Scientist: The target is a bacterial zinc finger CHC2-type domain-containing protein.

Target sequence: MGYFTDDFLRRLRNDININEVVGALGLETRRGTGLFRFHCPLCHGFHTATNPKTNLARCFDCKVNFNPIDLVMETTGCNFINSVEFLKKQQMNAPRTEG

Starting minibinder: MTVDEIHERYKIFKRLLYTVSKKNRRELINRVEENIAIIKAIYPISPEPGQALARYIRIMLEDILEQLKAKLAEDALQ

Folding the sequences together gives this model.
């Protein structure tokens, strides 16, 4: 009996647009060489960008990828439960994708 | 071994997924598999807040493993 199901966590990670998460977190972005970039929550370098094909943010200095859940936790320092609640709120405020 | 300790290892594994050399990929696969086994053993005895994190970590490690195995299979076709 888990707190969240596997399917719920996979959908939360995959269905919330990573760019919307960046915006919801208030991360400062600037247009760089072809991509919008923002500060890495780990090293604070300005070389993190999102990839819509993978729904991940990647820091090119640290070589770390962040899914939406990772990005919330690392940016805010909140625990896992709070990060999930943050993302659920964003999901409720965005148009649903009909499957 | 704690869920938090495996969480820190997950952070390392996700970096290594994209930086590991072809020759070291099988070793990385073995380490990820070992940590999946550990988190699965910890999961049923964890208090409820820790179970959610453990489930998340297991899912992430399994996705890393799938990607590593796909890359390994592609290497074998060379």
């Amino acid at each position: 009996m888990g707190y969240f199901t596997d399917d719920f966590l996979r959908r939360l990670r995959n269905d919330i647009n990573i760019n919307e998460v960046v915006g919801a977190l208030g991360l400062e972005t600037r247009r760089g060489t072809g991509l919008f970039r923002f500060h890495c929550p780990l090293c604070h370098g300005f070389h993190t960008a999102t990839n819509p094909k993978t729904n991940l943010a990647r820091c090119f200095d640290c070589k770390v990828n962040f899914n939406p859940i990772d990005l919330v936790m690392e940016t805010t320092g909140c625990n896992f439960i709070n990060s999930v609640e943050f993302l659920k709120k964003q999901q409720m405020n965005a148009p649903r994708t009909e499957g | 071994m704690t869920v938090d300790e495996i969480h820190e290892r997950y952070k390392i594994f996700k970096r290594l997924l994209y930086t590991v050399s072809k020759k070291n990929r099988r070793e990385l696969i073995n380490r990820v598999e070992e940590n999946i086994a550990i988190i699965k053993a910890i999961y049923p005895i964890s208090p409820e807040p820790g179970q959610a994190l453990a489930r998340y970590i297991r899912i992430m490690l399994e996705d890393i493993l799938e990607q590593l195995k796909a890359k390994l299979a592609e290497d074998a076709l060379q």

Colleague: All structures and binding effects here are predicted; none are measured.

Scientist: Does the binder variant K11E, R55K, Y56L bind less well than the starting design?

Colleague: Yes, it is predicted to bind far less well. Originally, binder Lys11 and Arg55 form salt bridges with target Glu74 and Asp6, while Tyr56 hydrogen-bonds to target Asn67 and Asp70. The variant has no reliable placement, so I can only infer that reversing the charge at position 11 and removing the tyrosine hydroxyl suit this acidic surface poorly.

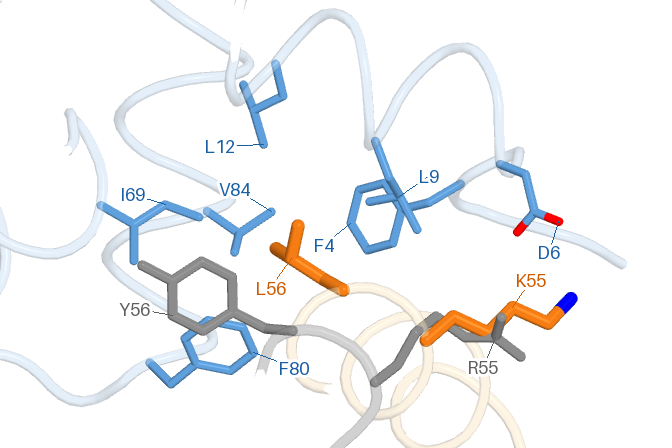
Y56L and R55K, with old side chains gray, new ones orange, and target residues including Asp6, Ile69 and Phe80 blue. Here and below, any dashes link polar atoms that lie close in one sampled model; a bond that most other predictions lack is treated as absent in the text.

Scientist: Any binding penalty from K14V, Y56T and I59E?

Colleague: Yes, a predicted penalty. Valine cannot keep binder Lys14's salt bridge to target Asp70, threonine lacks the ring that lies against target Ile69 and Phe80, and Glu59 may bring an acid close to target Asp6. Any could matter, but the variant's position on the target is uncertain.

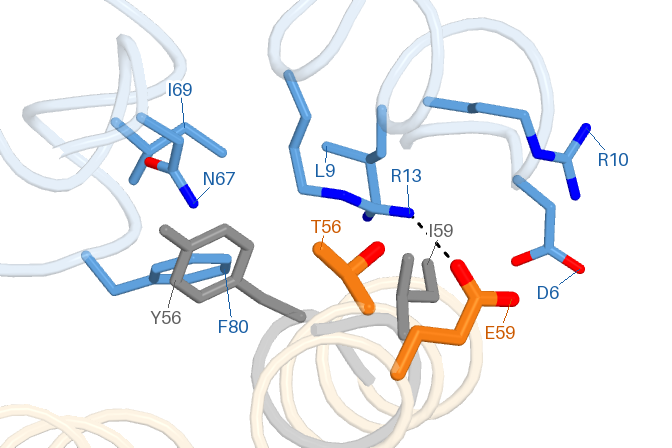
Y56T and I59E with target Asp6, Leu9, Arg10, Ile69 and Phe80.

Scientist: If we make K11R and Y56R, do we lose affinity?

Colleague: Yes, predicted affinity falls sharply, and no dependable arrangement emerges. Binder position 11 stays positive, so I suspect Y56R, which puts a charge where tyrosine meets the target's hydrophobic Ile69 and Phe80. The pair doesn't isolate that effect.

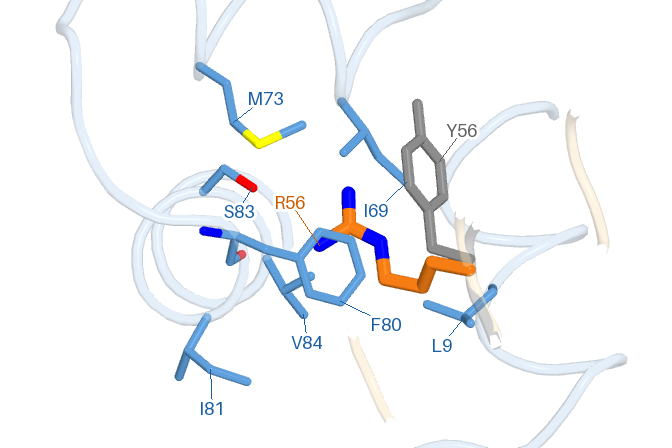
Y56R, overlaid on the earlier design's pose, with target Leu9, Ile69, Met73 and Phe80.

Scientist: Are K11H and P49E harmful or helpful to the complex?

Colleague: Helpful, by prediction, and this becomes the current lead. Binder His11 replaces the salt bridge to target Glu74 with a hydrogen bond and also rests against target Leu42. Where Pro49 had no lasting contact, Glu49 hydrogen-bonds to target Asn79 and touches Ile81. Either substitution could supply the gain.

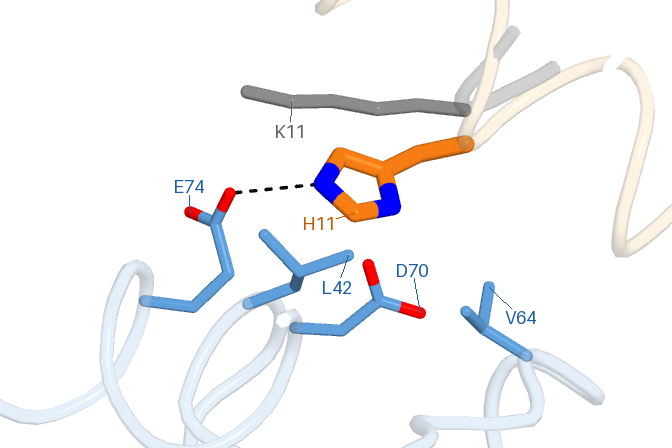
K11H with target Leu42, Val64, Asp70 and Glu74.

Scientist: Does the E48F, I59T, D63N variant bind less well than the current lead?

Colleague: Yes, less well in the prediction. Binder Phe48 gains contact with target Tyr3 and Ile81. However, Thr59 trades isoleucine's packing against target Asp6, Leu9 and Arg10 for a hydrogen bond to Asp6, and neutral Asn63 gives up salt bridges to target Arg10 and Arg13. Those losses plausibly outweigh the added ring.

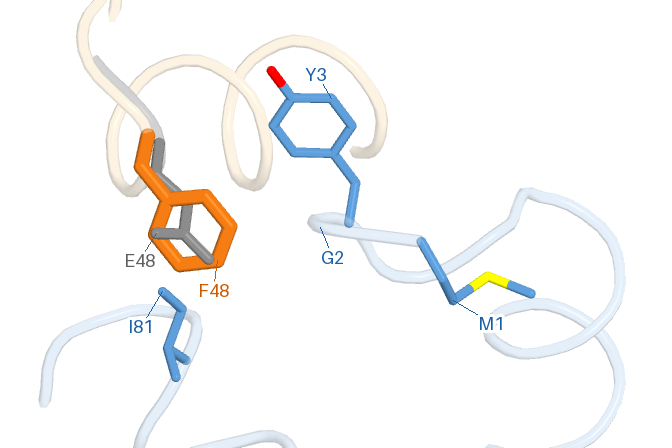
E48F with target Met1, Gly2, Tyr3 and Ile81.

Scientist: Any binding penalty from L53Q and E74A in the binder?

Colleague: Yes, a large computed penalty. Binder Gln53 lies against target Phe80 as leucine did, and binder position 74 makes no persistent contact either way. Elsewhere, His11 leaves target Leu42 and Ala52 meets target Phe4. These contacts don't explain so large a drop.

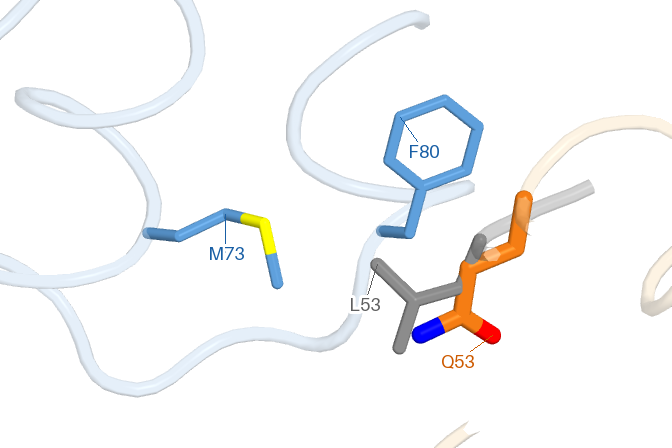
L53Q with target Met73 and Phe80.

Scientist: If we make H7Q, E48W and Y56L, do we lose affinity?

Colleague: Yes, expected affinity falls steeply. The binder shifts, with position 7 moving from target Met73 to Phe80, while Trp48 only grazes target Gly2. Binder Leu56 finds hydrophobic neighbors in target Leu9, Phe80 and Val84, but loses tyrosine's hydrogen bonds to Asn67 and Asp70. Those bonds may help hold the binder in register.

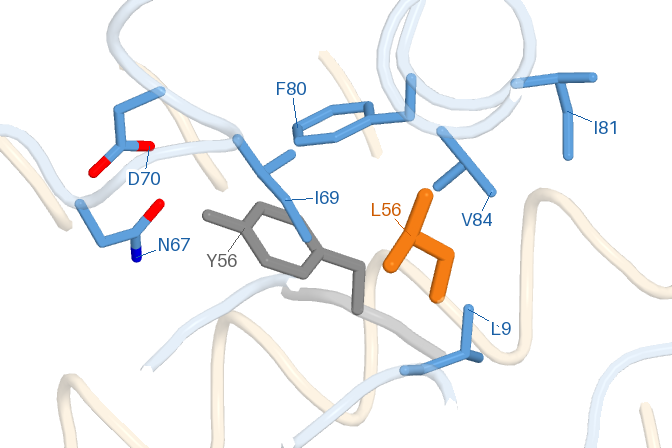
Y56L with target Leu9, Asn67, Asp70, Phe80 and Val84.

Scientist: Are H11K, K14R and L53Q harmful or helpful?

Colleague: Helpful in the model, giving a new current lead that retains Glu49. Binder Lys14 bonded to target Asp70 and the Asn65 backbone. Arg14 drops the backbone bond but forms salt bridges with both Asp70 and Glu74, and lies against target Val64 and Phe66. Its broad charged group probably suits these neighboring acids, though it isn't tested alone. The restored Lys11 touches target Glu74, and Gln53 keeps the contact with target Phe80.

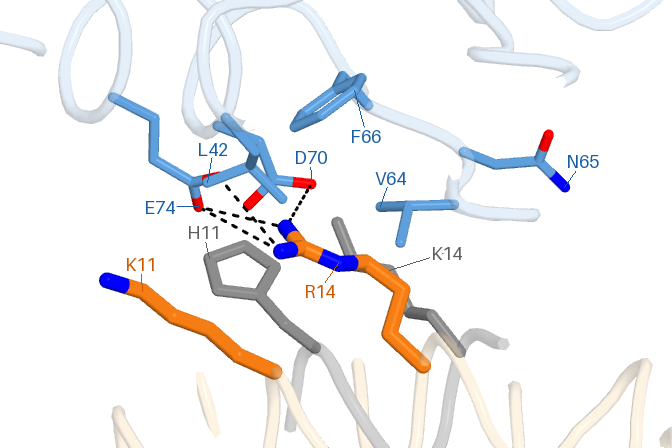
K14R and H11K with target Val64, Phe66, Asp70 and Glu74.

Scientist: Does the N30E, Q51E variant bind less well than the current lead?

Colleague: Yes, predicted binding is weaker. Binder position 30 has no stable target contact before or after. Gln51 rests against target Phe4, whereas Glu51 does not, and binder Glu48 and Arg55 also lose their packing there. Looser contact around that ring may be the cost.

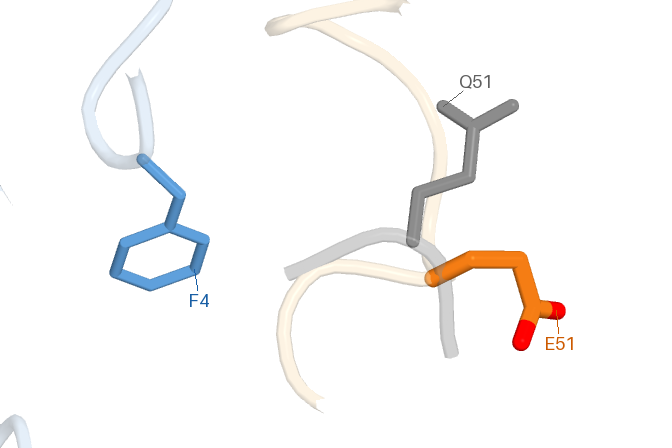
Q51E with target Phe4.

Scientist: Any binding penalty from K11L and R55M?

Colleague: None predicted, and no bonus either, so the current lead stays. Binder Leu11 scarcely reaches target Glu74. Met55 loses arginine's salt bridge to target Asp6 and its hydrogen bond to the Phe4 backbone, yet still lies along Phe4, Thr5, Asp6 and Leu9. This suggests that a long side chain's packing matters more here than its charge.

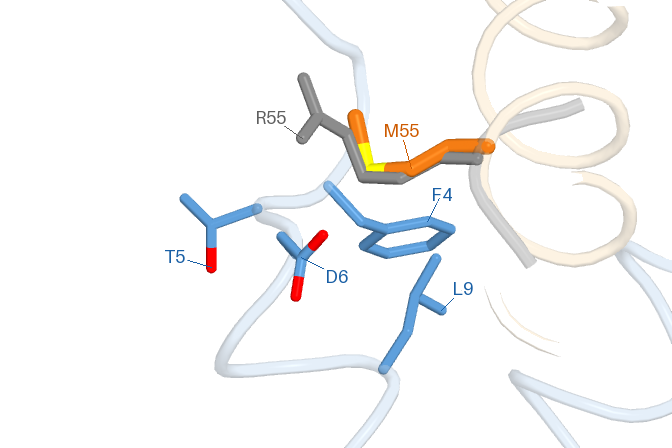
R55M with target Phe4, Thr5, Asp6 and Leu9.

Scientist: If we make R14H and Q53I, do we lose affinity?

Colleague: Yes, modelled affinity drops greatly. Histidine is shorter than arginine and mostly neutral, so it probably cannot bridge target Asp70 and Glu74. With no trustworthy structure for the complex, I can't exclude an effect of binder Ile53 near target Phe80.

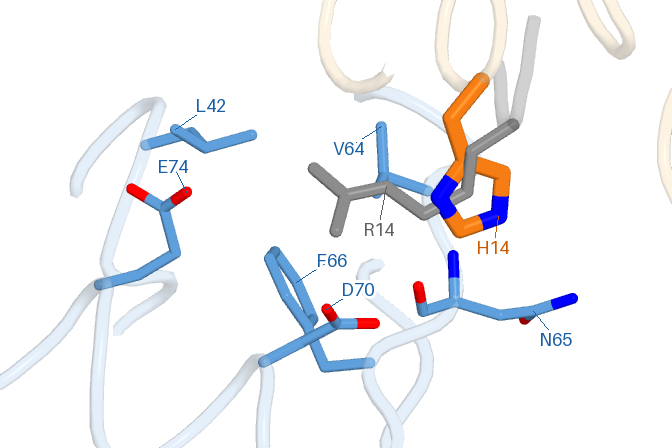
R14H with target Val64, Phe66, Asp70 and Glu74.

Scientist: Are K11A, Y43K and Q51N harmful or helpful?

Colleague: Very harmful, as predicted. Binder Ala11 hardly contacts target Glu74, but Leu11 was similar in a neutral variant. The likelier trouble is around target Phe4: Lys43 loses tyrosine's faint contact, the shorter Asn51 loses glutamine's, and binder Glu48 and Arg55 stop packing there too.

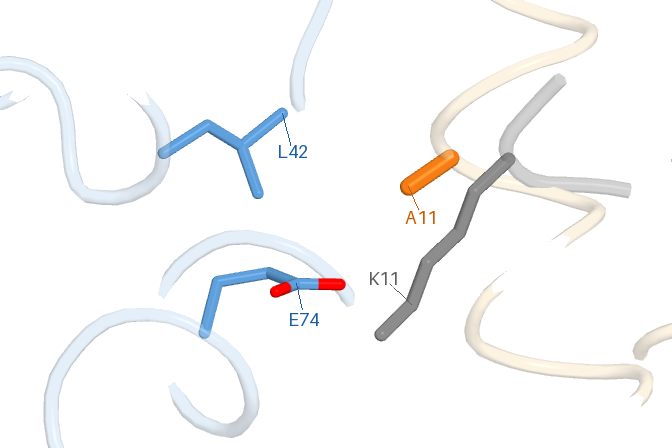
K11A with target Leu42 and Glu74.

Scientist: Does the Y10N, R14Y, M60T variant bind less well than the current lead?

Colleague: Yes, far less well by prediction. In the lead, binder Tyr10 hydrogen-bonds to target Asp70, Arg14 pairs with the same acid, and Met60 leans on target Arg13. Disturbing these partners of Asp70 together is plausibly costly, though the new contacts are too uncertain to read.

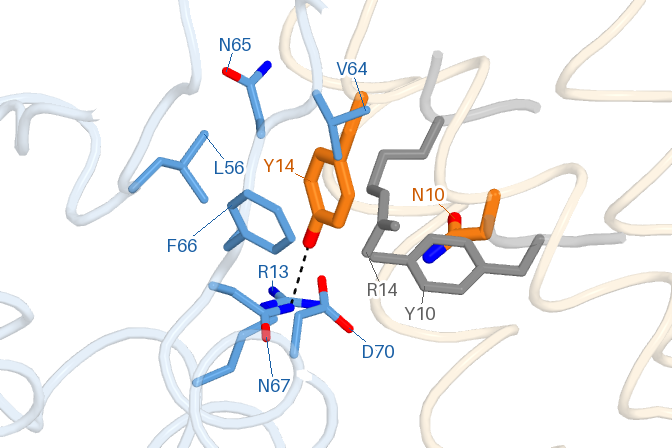
R14Y and Y10N with target Arg13, Val64, Asn65 and Asp70.

Scientist: Any binding penalty from H7V and Q51V?

Colleague: Yes, a heavy predicted penalty. Binder His7 touches target Met73 and Gln51 touches target Phe4, and neither valine keeps that contact. Binder Glu48, Ala52 and Arg55 also lose packing against Phe4. Short, branched valine may lack the reach at either position.

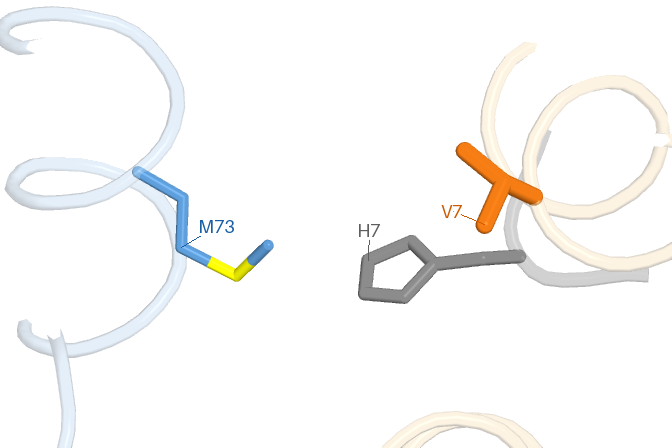
H7V with target Met73.

Scientist: If we make R14Y, R15W, Q53L and Y56W, do we lose affinity?

Colleague: Yes, computed affinity falls a long way. The binder repositions, with Trp15 spreading from target Val64 onto Phe60 and Lys63, and Leu53 still against target Phe80. But Tyr14 forfeits the salt bridges to target Asp70 and Glu74, and Trp56 keeps hydrophobic contact without tyrosine's hydrogen bonds. Extra aromatic surface apparently cannot replace those polar pairings.

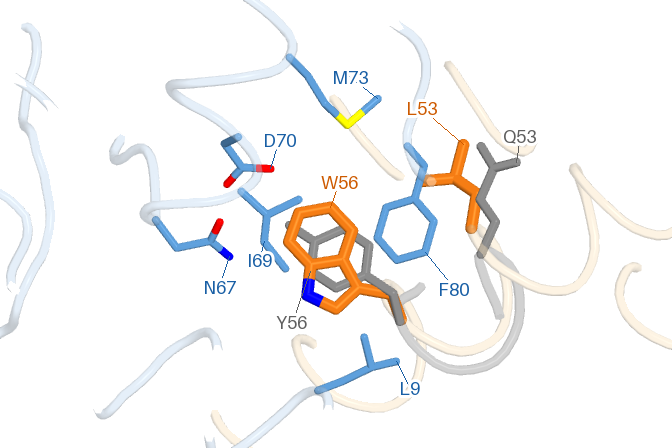
Y56W and Q53L with target Asn67, Ile69, Asp70 and Phe80.

Scientist: Are E48P, A52G, Q67N and E74A in the binder harmful or helpful?

Colleague: Helpful, according to the prediction, and this becomes the current lead. Pro48 loses glutamate's contact with target Phe4, as does Arg55's packing. Ala52 sat against target Tyr3, Phe4 and Phe80, while Gly52 just brushes Phe4, Leu9 and Phe80. Binder positions 67 and 74 have no lasting target contact. Proline and glycine might adjust the start of the third helix, but the contacts don't explain the gain.

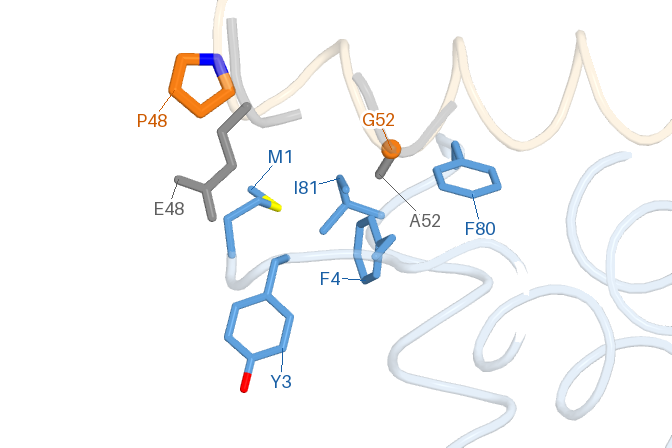
A52G and E48P with target Tyr3, Phe4, Phe80 and Ile81.

Scientist: Which design is best overall?

Colleague: That last variant, predicted to bind far better than the start. It carries K14R, E48P, P49E, A52G, L53Q, Q67N and E74A, with position 11 back to lysine.

Final sequence: MTVDEIHERYKIFRRLLYTVSKKNRRELINRVEENIAIIKAIYPISPPEGQGQARYIRIMLEDILENLKAKLAADALQ

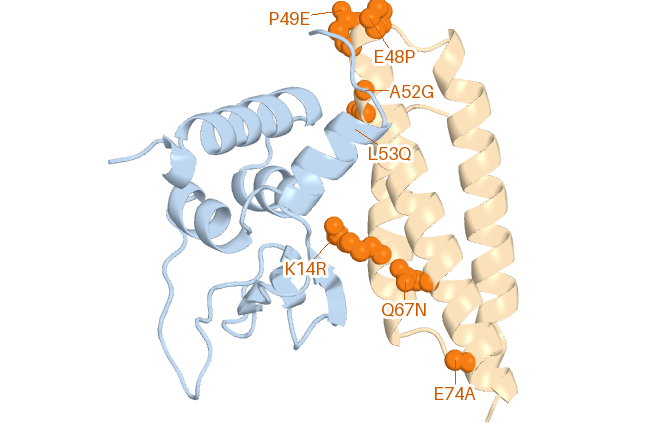
The final complex, with the target pale blue, the binder pale orange, and side chains that differ from the start as orange spheres.

Scientist: What does this target want from a binder?

Colleague: Substitutions always come in groups here, so individual preferences are inferences. The predictions favor an interface centered on target Asp70, with binder Tyr10 hydrogen-bonding to it, Arg14 bridging it and target Glu74, and Tyr56 supplying both a hydroxyl for Asp70 and Asn67 and a ring for target Ile69 and Phe80.

Along the target's N-terminal stretch, they favor binder Gln51 for Phe4, a long side chain such as arginine or methionine at 55, hydrophobic Ile59 against Leu9, and acidic Asp63 facing Arg13. Binder position 11 seems tolerant, while L53Q and E74A appear to depend on context, since they fare badly together yet each appears in an improved variant.

The predictions disfavor replacing binder Tyr56, putting valine, histidine or tyrosine at 14, shortening or charging Gln51, and trading the polar contacts around target Asp70 for hydrophobic bulk.